# Side-chain swaps in a nanobody against a Hexamita inflata isomerase

The target is peptidylprolyl isomerase from Hexamita inflata: MNIEKKILRPGDGQHFPLRGQTITIHYTGAFTNKTVFDSSRHRNQVYRFRLGLDQTIKAFDIFYQMSLREHVVIKVPWQLAYGELGLPNVVPPKTDVMFDLELLKID

The starting nanobody, numbered sequentially along its chain: QVQLVESGGGLVQVGGSLRLSCVVSGSISGYLSIGWYRQAPGKRREMVADISRSGKIYYAGSVKGRFTISRDNAKKTSYLQMNNVKPEDTGVYYCRLNGLGEYWGQGTQVTVSS

Here is the predicted structure of the unmutated complex.
Amino acid sequence: MNIEKKILRPGDGQHFPLRGQTITIHYTGAFTNKTVFDSSRHRNQVYRFRLGLDQTIKAFDIFYQMSLREHVVIKVPWQLAYGELGLPNVVPPKTDVMFDLELLKID
Amino acid sequence: QVQLVESGGGLVQVGGSLRLSCVVSGSISGYLSIGWYRQAPGKRREMVADISRSGKIYYAGSVKGRFTISRDNAKKTSYLQMNNVKPEDTGVYYCRLNGLGEYWGQGTQVTVSS
């Protein structure tokens, strides 16, 4: 199941993250009505995770298809986001979401 | 507000065992993964083990076969069982929770003596 991205700003087209690398990103997650439920930008703090370890939602595998400095928006079906469990009191079960994603650094 | 508190650190002899615990408290909406990292003096913090919400587990090569990560969701606790410890396992051990952003505990010191 593939997620299409809408490119807001193309990346460098040369440096793509690989499985096992740690990446540094900014993200903003919103419901389909555009209400934000979480944002690294609002916390003024970048977010880091290691690709390929299921540390975050499956939809973030989209970063394999993003080059350094790429900025995108994706629509995410709930199966690839927070699933049947959701995030209690924040994201309801089985809820489609959207993400604004920016790839800042690849280690 | 989410807080992570590690415990169980201390002095352990080479070849010995130690169990670390990380208790998550506060207003937690759930998490996507919880893991253990360590930092020796003058070195970078490194991932030791991670367990995802679905139960997928990762171990760093340096600890695989010696350390076991587990969790008890009812107690909101992750455990790191450290067996056959080596001098290079000495460091401050931190738990990390990945949920809405990332949260870190204060760390617990593990010192492996010969």

All structures and binding effects here are computed predictions, not experimental measurements.

## 1. S29A + L100S

Predicted affinity rises with this pair of swaps, and the variant becomes the reference. In CDR3, Leu100 lay against the target's Asp38, Leu87 and Val90. Ser100 keeps the Val90 contact and hydrogen-bonds to Asp38, plausibly a better match for a carboxylate than leucine was. CDR1 position 29 only grazes the target either way, and the binder's Lys56 gains a hydrogen bond to the target's Gly52 backbone. Neither swap can be credited alone.

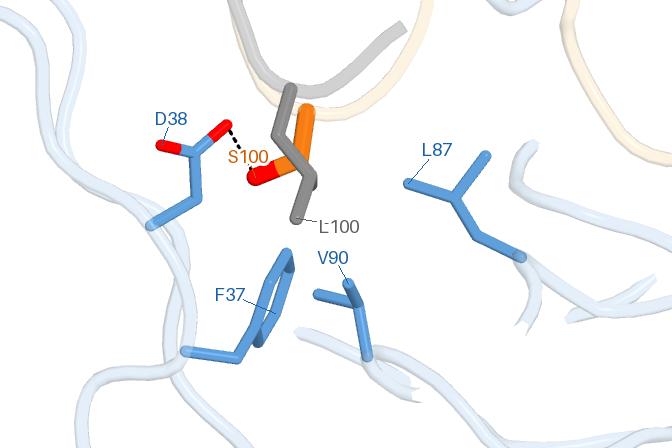
L100S beside the target's Phe37, Asp38, Leu87 and Val90, with the old side chain gray, the new one orange and target residues blue. The close-ups each come from a single predicted structure, whose polar contacts are dashed; some don't hold up in repeat predictions, and the text doesn't count them.

## 2. S52D + R53Q

These CDR2 swaps bring a large predicted loss and are dropped. Ser52 rested on the target's Asp54, while Arg53 touched the target's Leu85 and hydrogen-bonded to the backbone of Tyr82 and Gly86. The variant has no reliable placement. Charge repulsion from Asp54 and glutamine's shorter reach could both contribute.

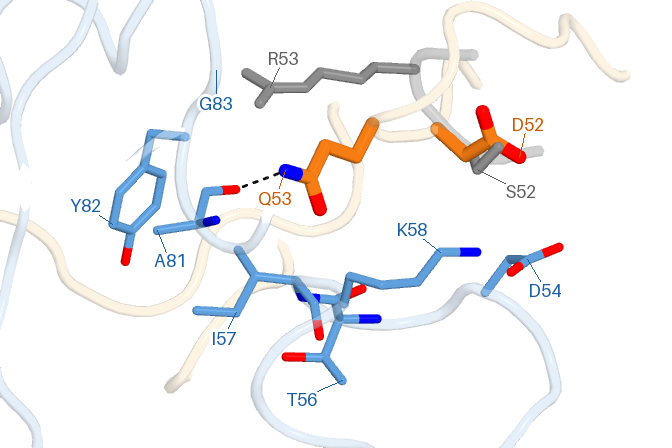
S52D + R53Q near the target's Asp54, Ala81 and Tyr82.

## 3. A29G

Predicted affinity falls sharply, so Ala29 stays. It only brushed the target's Leu85, yet with glycine the nanobody shifts. New hydrogen bonds form to the target's Asp54 and Ile57, but the binder's Leu32 and Arg53 lose hold of Tyr82, and framework Met47 leaves the target's Leu53. A more flexible CDR1 may be responsible.

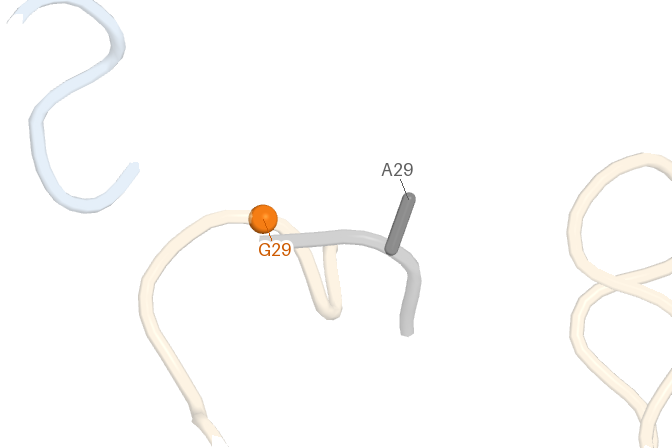
A29G, with the old binder laid onto the new pose and no target residue close enough to draw.

## 4. R96D

This CDR3 swap is predicted to be strongly deleterious and is rejected. Arg96 donated a hydrogen bond to the backbone of the target's Arg48. Aspartate is much shorter and cannot act as that donor, which may be why the model finds no convincing complex.

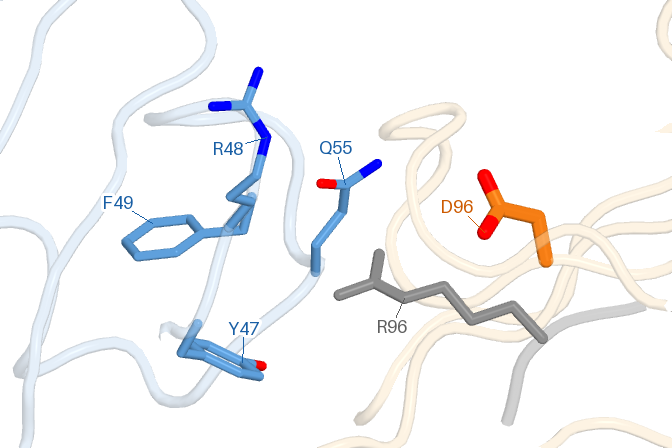
R96D with the target's Tyr47, Arg48, Phe49 and Gln55.

## 5. R53S + K56T

The pair gives a large predicted loss, leaving the reference unchanged. Arg53 reached the target's Tyr82 and Gly86 backbone, and Lys56 bonded to its Gly52 while lying along Leu53 and Asp54. Two short, neutral side chains probably cannot span those distances, and the binding position becomes uncertain.

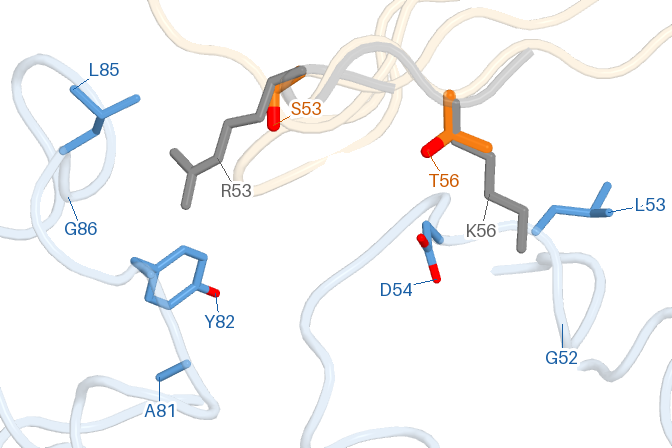
R53S + K56T laid onto the earlier pose, near the target's Gly52, Asp54, Tyr82 and Gly86.

## 6. S33E

Predicted affinity falls steeply, and serine is retained. Ser33 in CDR1 sits against the target's Gln55 and hydrogen-bonds to its backbone. Glutamate yields no dependable pose, perhaps because it is too long for a spot where a small hydroxyl already reaches.

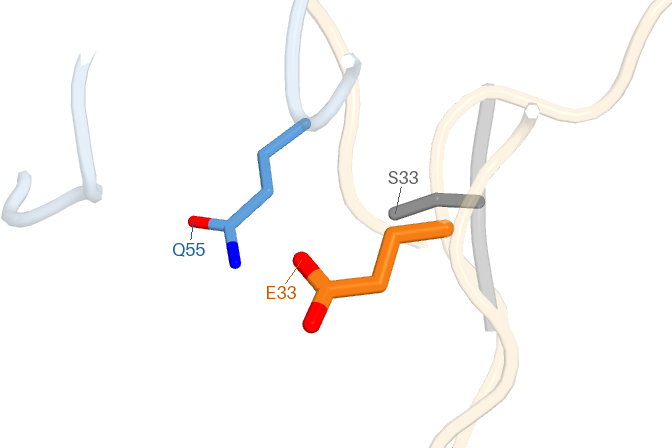
S33E beside the target's Gln55.

## 7. S33Y + S52M

Together these swaps are predicted to be highly deleterious, and both are discarded. The two serines contacted neighboring target residues, Gln55 and Asp54. Their bulky replacements may crowd that loop, though without a trustworthy pose neither can be singled out.

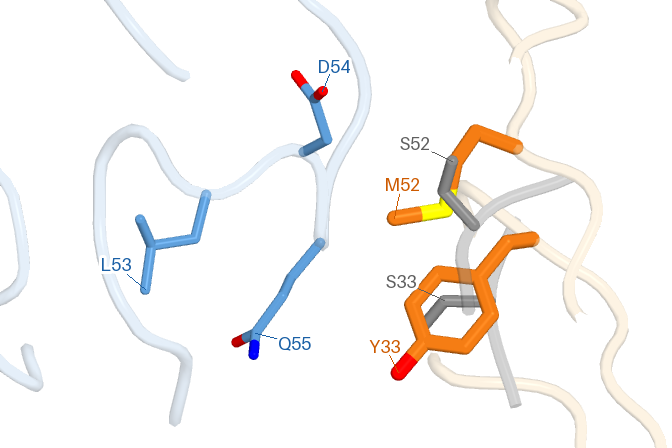
S33Y + S52M near the target's Leu53, Asp54 and Gln55.

## 8. D50S + R53Q

A large predicted loss rules out this CDR2 pair. Asp50 lay against the target's Gln55, and Arg53 bonded to the backbone of Tyr82 and Gly86. The variant cannot be placed reliably. R53Q also appeared in trial 2, which makes it a suspect, but D50S may carry its own cost.

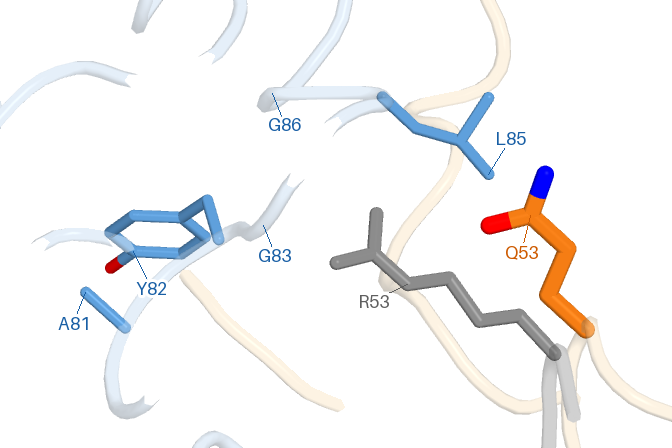
R53Q laid onto the earlier pose, near the target's Tyr82, Leu85 and Gly86.

## 9. S33R

Predicted affinity falls a long way, so Ser33 remains. Arginine has donors that could replace serine's bond to the target's Gln55 backbone, yet no credible complex emerges. Acidic, aromatic and basic replacements have now all fared badly here, suggesting that size matters more than charge.

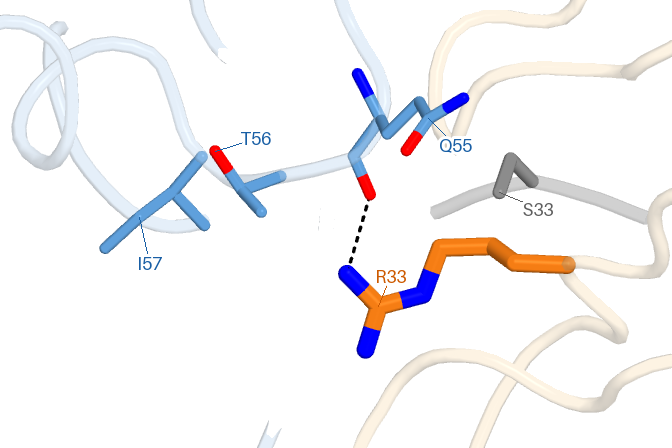
S33R with the target's Gln55, Thr56 and Ile57.

## 10. L32H + S100Q

This combination produces a large predicted loss and is set aside. Leu32 in CDR1 nestled against the target's Thr56, Ile57 and Tyr82, a largely nonpolar patch that probably suits histidine less well. Glutamine also lengthens the side chain that bonded to the target's Asp38. The pose is unresolved, and either swap could be responsible.

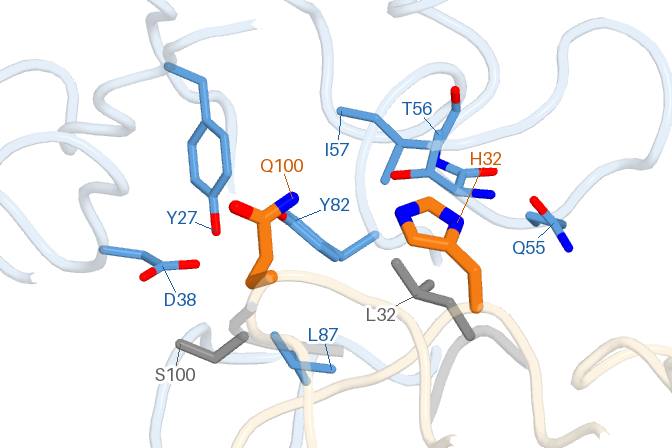
L32H + S100Q laid onto the earlier pose, near the target's Asp38, Thr56, Ile57 and Tyr82.

## 11. G30Y + G101D

Replacing both glycines is predicted to be strongly deleterious, and neither swap is kept. Gly30 in CDR1 skimmed the target's Gly86, Leu87 and Pro88, while the Gly101 backbone in CDR3 hydrogen-bonded to Tyr27 and Asp38. No clear pose remains. Tyrosine may not fit, and aspartate may repel Asp38.

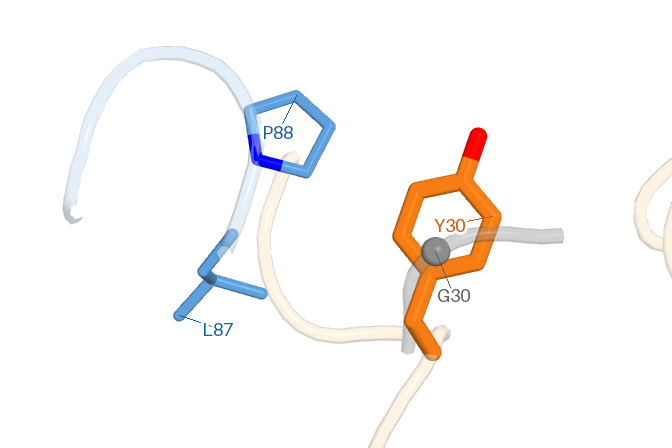
G30Y beside the target's Leu87 and Pro88.

## 12. G30I

Predicted affinity falls heavily, and the reference stands. The binder's position becomes uncertain, which glycine's faint contact with the target's Gly86 to Pro88 does little to explain. Position 30 may lack room for a large side chain, or CDR1 may need glycine's backbone freedom.

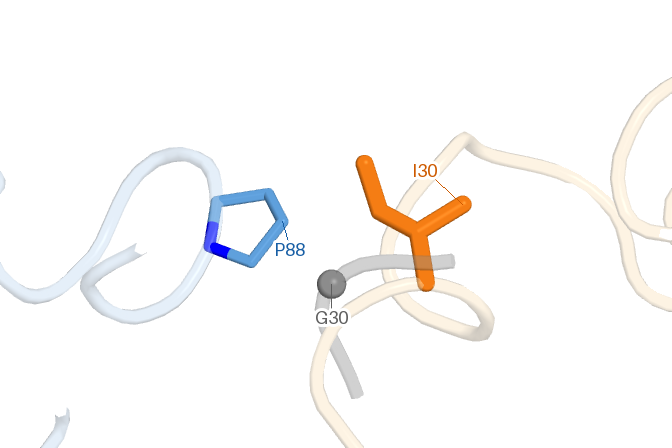
G30I laid onto the earlier pose, beside the target's Pro88.

## 13. G101H

The result is a predicted loss, so glycine stays. His101 leans on the target's Arg43 but gives up the backbone hydrogen bonds to Tyr27 and Asp38. The binder's Ser100 picks up a bond to Tyr27, apparently too little compensation.

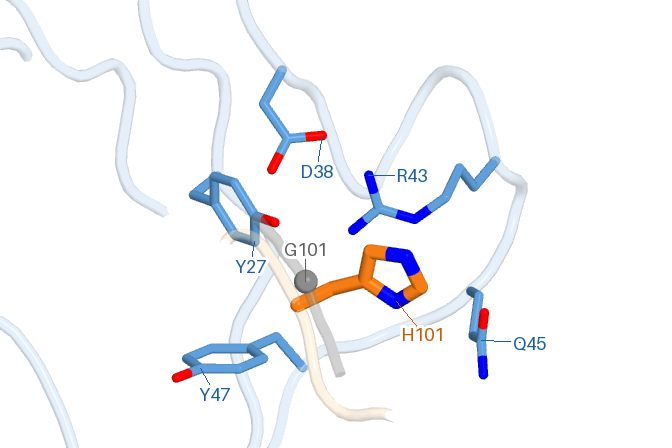
G101H among the target's Tyr27, Asp38, Arg43, Gln45 and Tyr47.

## 14. G101A

Alanine brings a large predicted loss and is rejected. It makes only glancing contact with the target's Tyr27, Asp38, Arg43 and Tyr47, and glycine's backbone bonds disappear. Ser100 gains a bond to Tyr27 but loses its own to Asp38. Since a methyl costs more than histidine's ring, bulk alone seems an unlikely explanation.

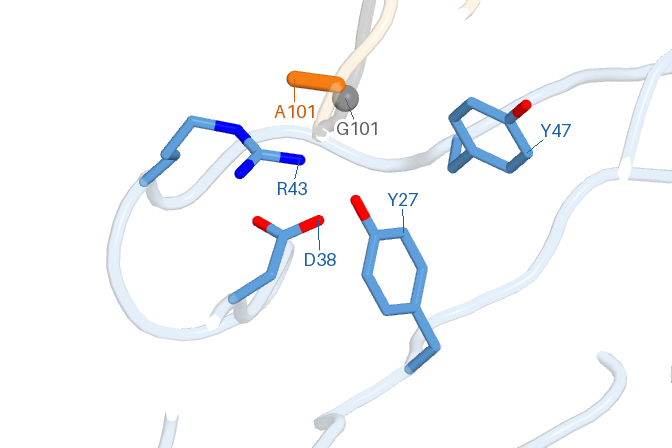
G101A among the target's Tyr27, Asp38, Arg43 and Tyr47.

## 15. G101S

Predicted affinity falls markedly, and Gly101 is retained. Serine might seem a natural partner for the target's Tyr27 and Asp38, but it gives no reliable pose. Every replacement so far has cost something, suggesting that CDR3 uses a backbone shape that glycine adopts most easily.

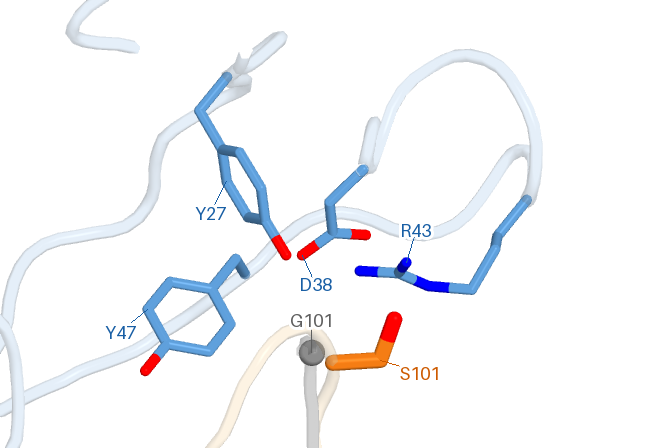
G101S laid onto the earlier pose, near the target's Tyr27, Asp38, Arg43 and Tyr47.

## 16. R53D

This swap is predicted to be severely deleterious and is dropped. Aspartate cannot donate arginine's hydrogen bonds to the target's Tyr82 and Gly86 backbone, and the complex is left undefined. Position 53 changes alone here, supporting the idea that losing its long donor also hurt the earlier pairs.

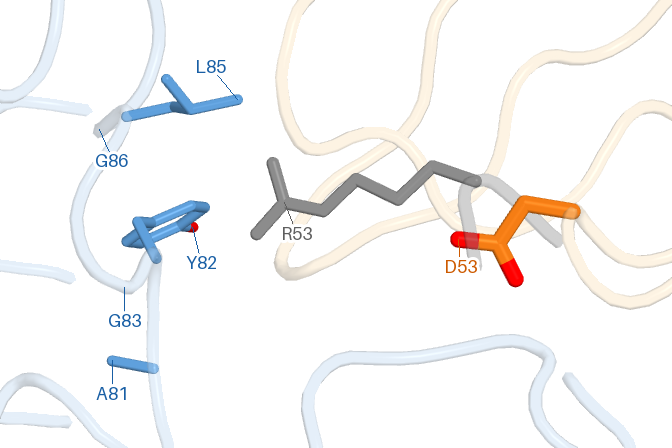
R53D near the target's Ala81, Tyr82, Leu85 and Gly86.

## 17. R96S

A large predicted loss keeps Arg96 in place. Serine is probably too short to reach the target's Arg48 backbone, and the model cannot settle on a pose. Neutral serine fares badly just as aspartate did, pointing to the loss of arginine itself as the problem.

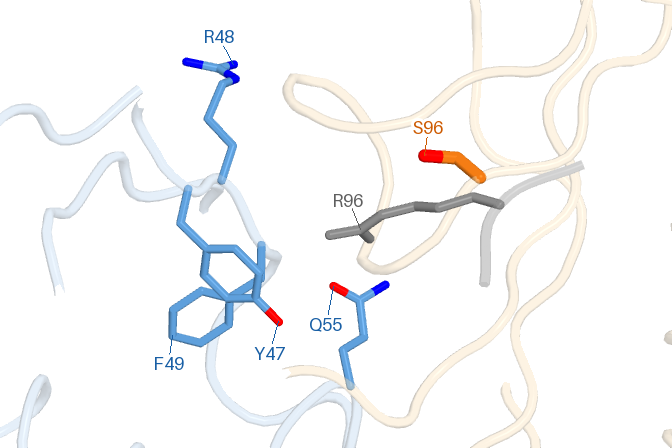
R96S with the target's Tyr47, Arg48, Phe49 and Gln55.

## 18. D50E

Predicted affinity falls substantially, so Asp50 stays. Glu50 keeps the contact with the target's Gln55 and adds a hydrogen bond to it. However, the binder's Lys56 and Tyr58 lose their bonds to the target's Gly52 and Arg50, although Tyr58 now touches Asp54. The extra methylene may nudge CDR2 out of alignment, so one new bond comes at its neighbors' expense.

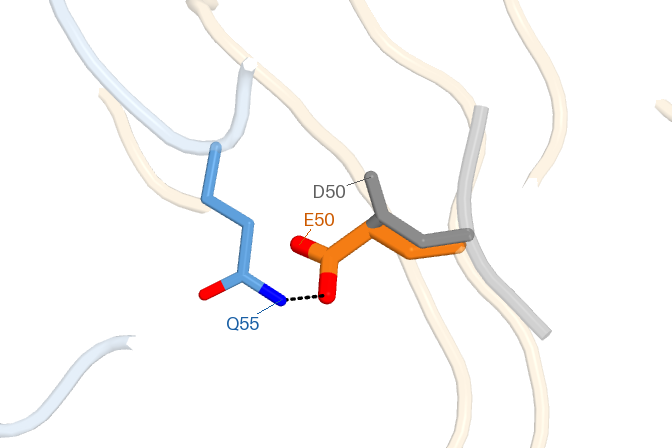
D50E beside the target's Gln55.

## 19. N98L

This CDR3 swap gives a predicted gain and becomes the reference. Asn98 touched the target's Tyr47 and hydrogen-bonded to it and to the Gln55 backbone. Leucine, similar in size but nonpolar, fits against both residues instead. The binder's Arg96 now bonds to Gln55 and its Gly99 backbone to Tyr47, while Ser100 and Gly101 lose their bonds to the target's Asp38. Nonpolar packing, with neighbors taking over the polar roles, may explain the gain.

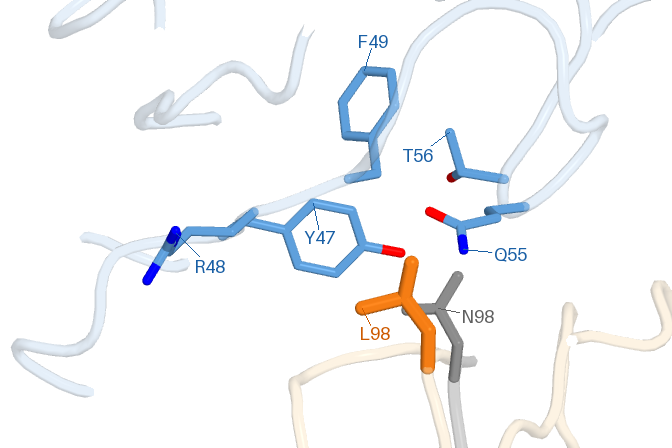
N98L among the target's Tyr47, Arg48, Phe49, Gln55 and Thr56.

## What the predictions favor

The best design carries S29A + N98L + L100S, with a confidently modelled interface and a large predicted gain over the start.

Its sequence is: QVQLVESGGGLVQVGGSLRLSCVVSGSIAGYLSIGWYRQAPGKRREMVADISRSGKIYYAGSVKGRFTISRDNAKKTSYLQMNNVKPEDTGVYYCRLLGSGEYWGQGTQVTVSS

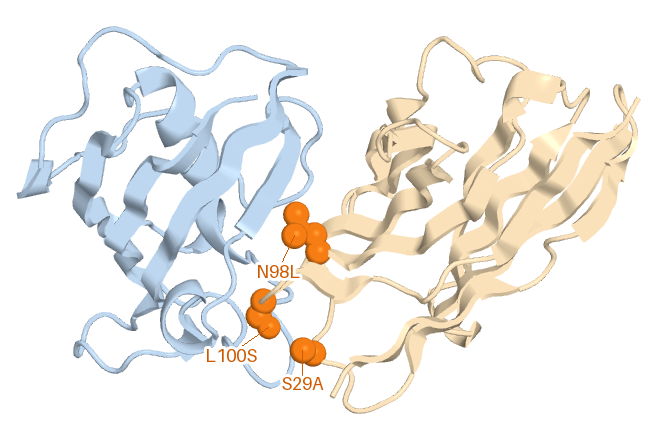
The final complex, with the target pale blue, the binder pale orange and side chains that differ from the start as orange spheres.

The target's Gln55 is a hub, hydrogen-bonded by the binder's Ser33, Asp50 and Arg96. The predictions favor short side chains at 33 and 50, and arginines at 53 and 96 to reach the target's backbone at Tyr82, Gly86 and Arg48.

Leucine is favored over asparagine at binder position 98, against the target's Tyr47. Leu32 covers the target's Ile57 and Tyr82, while Met47 and Tyr58 cover its Leu53. Lys56 bonds to the target's Gly52 despite the like charge of Arg19 nearby. These latter positions were never varied alone, so their preferences are less certain. Ala29 and Ser100 are favored as a pair, although serine's bond to Asp38 does not persist.

The predictions argue against shortening either arginine, enlarging Ser33 or Asp50, replacing Gly101, putting bulk at Gly30 or introducing glycine at 29. They favor judging any new hydrogen bond by what happens to the contacts around it.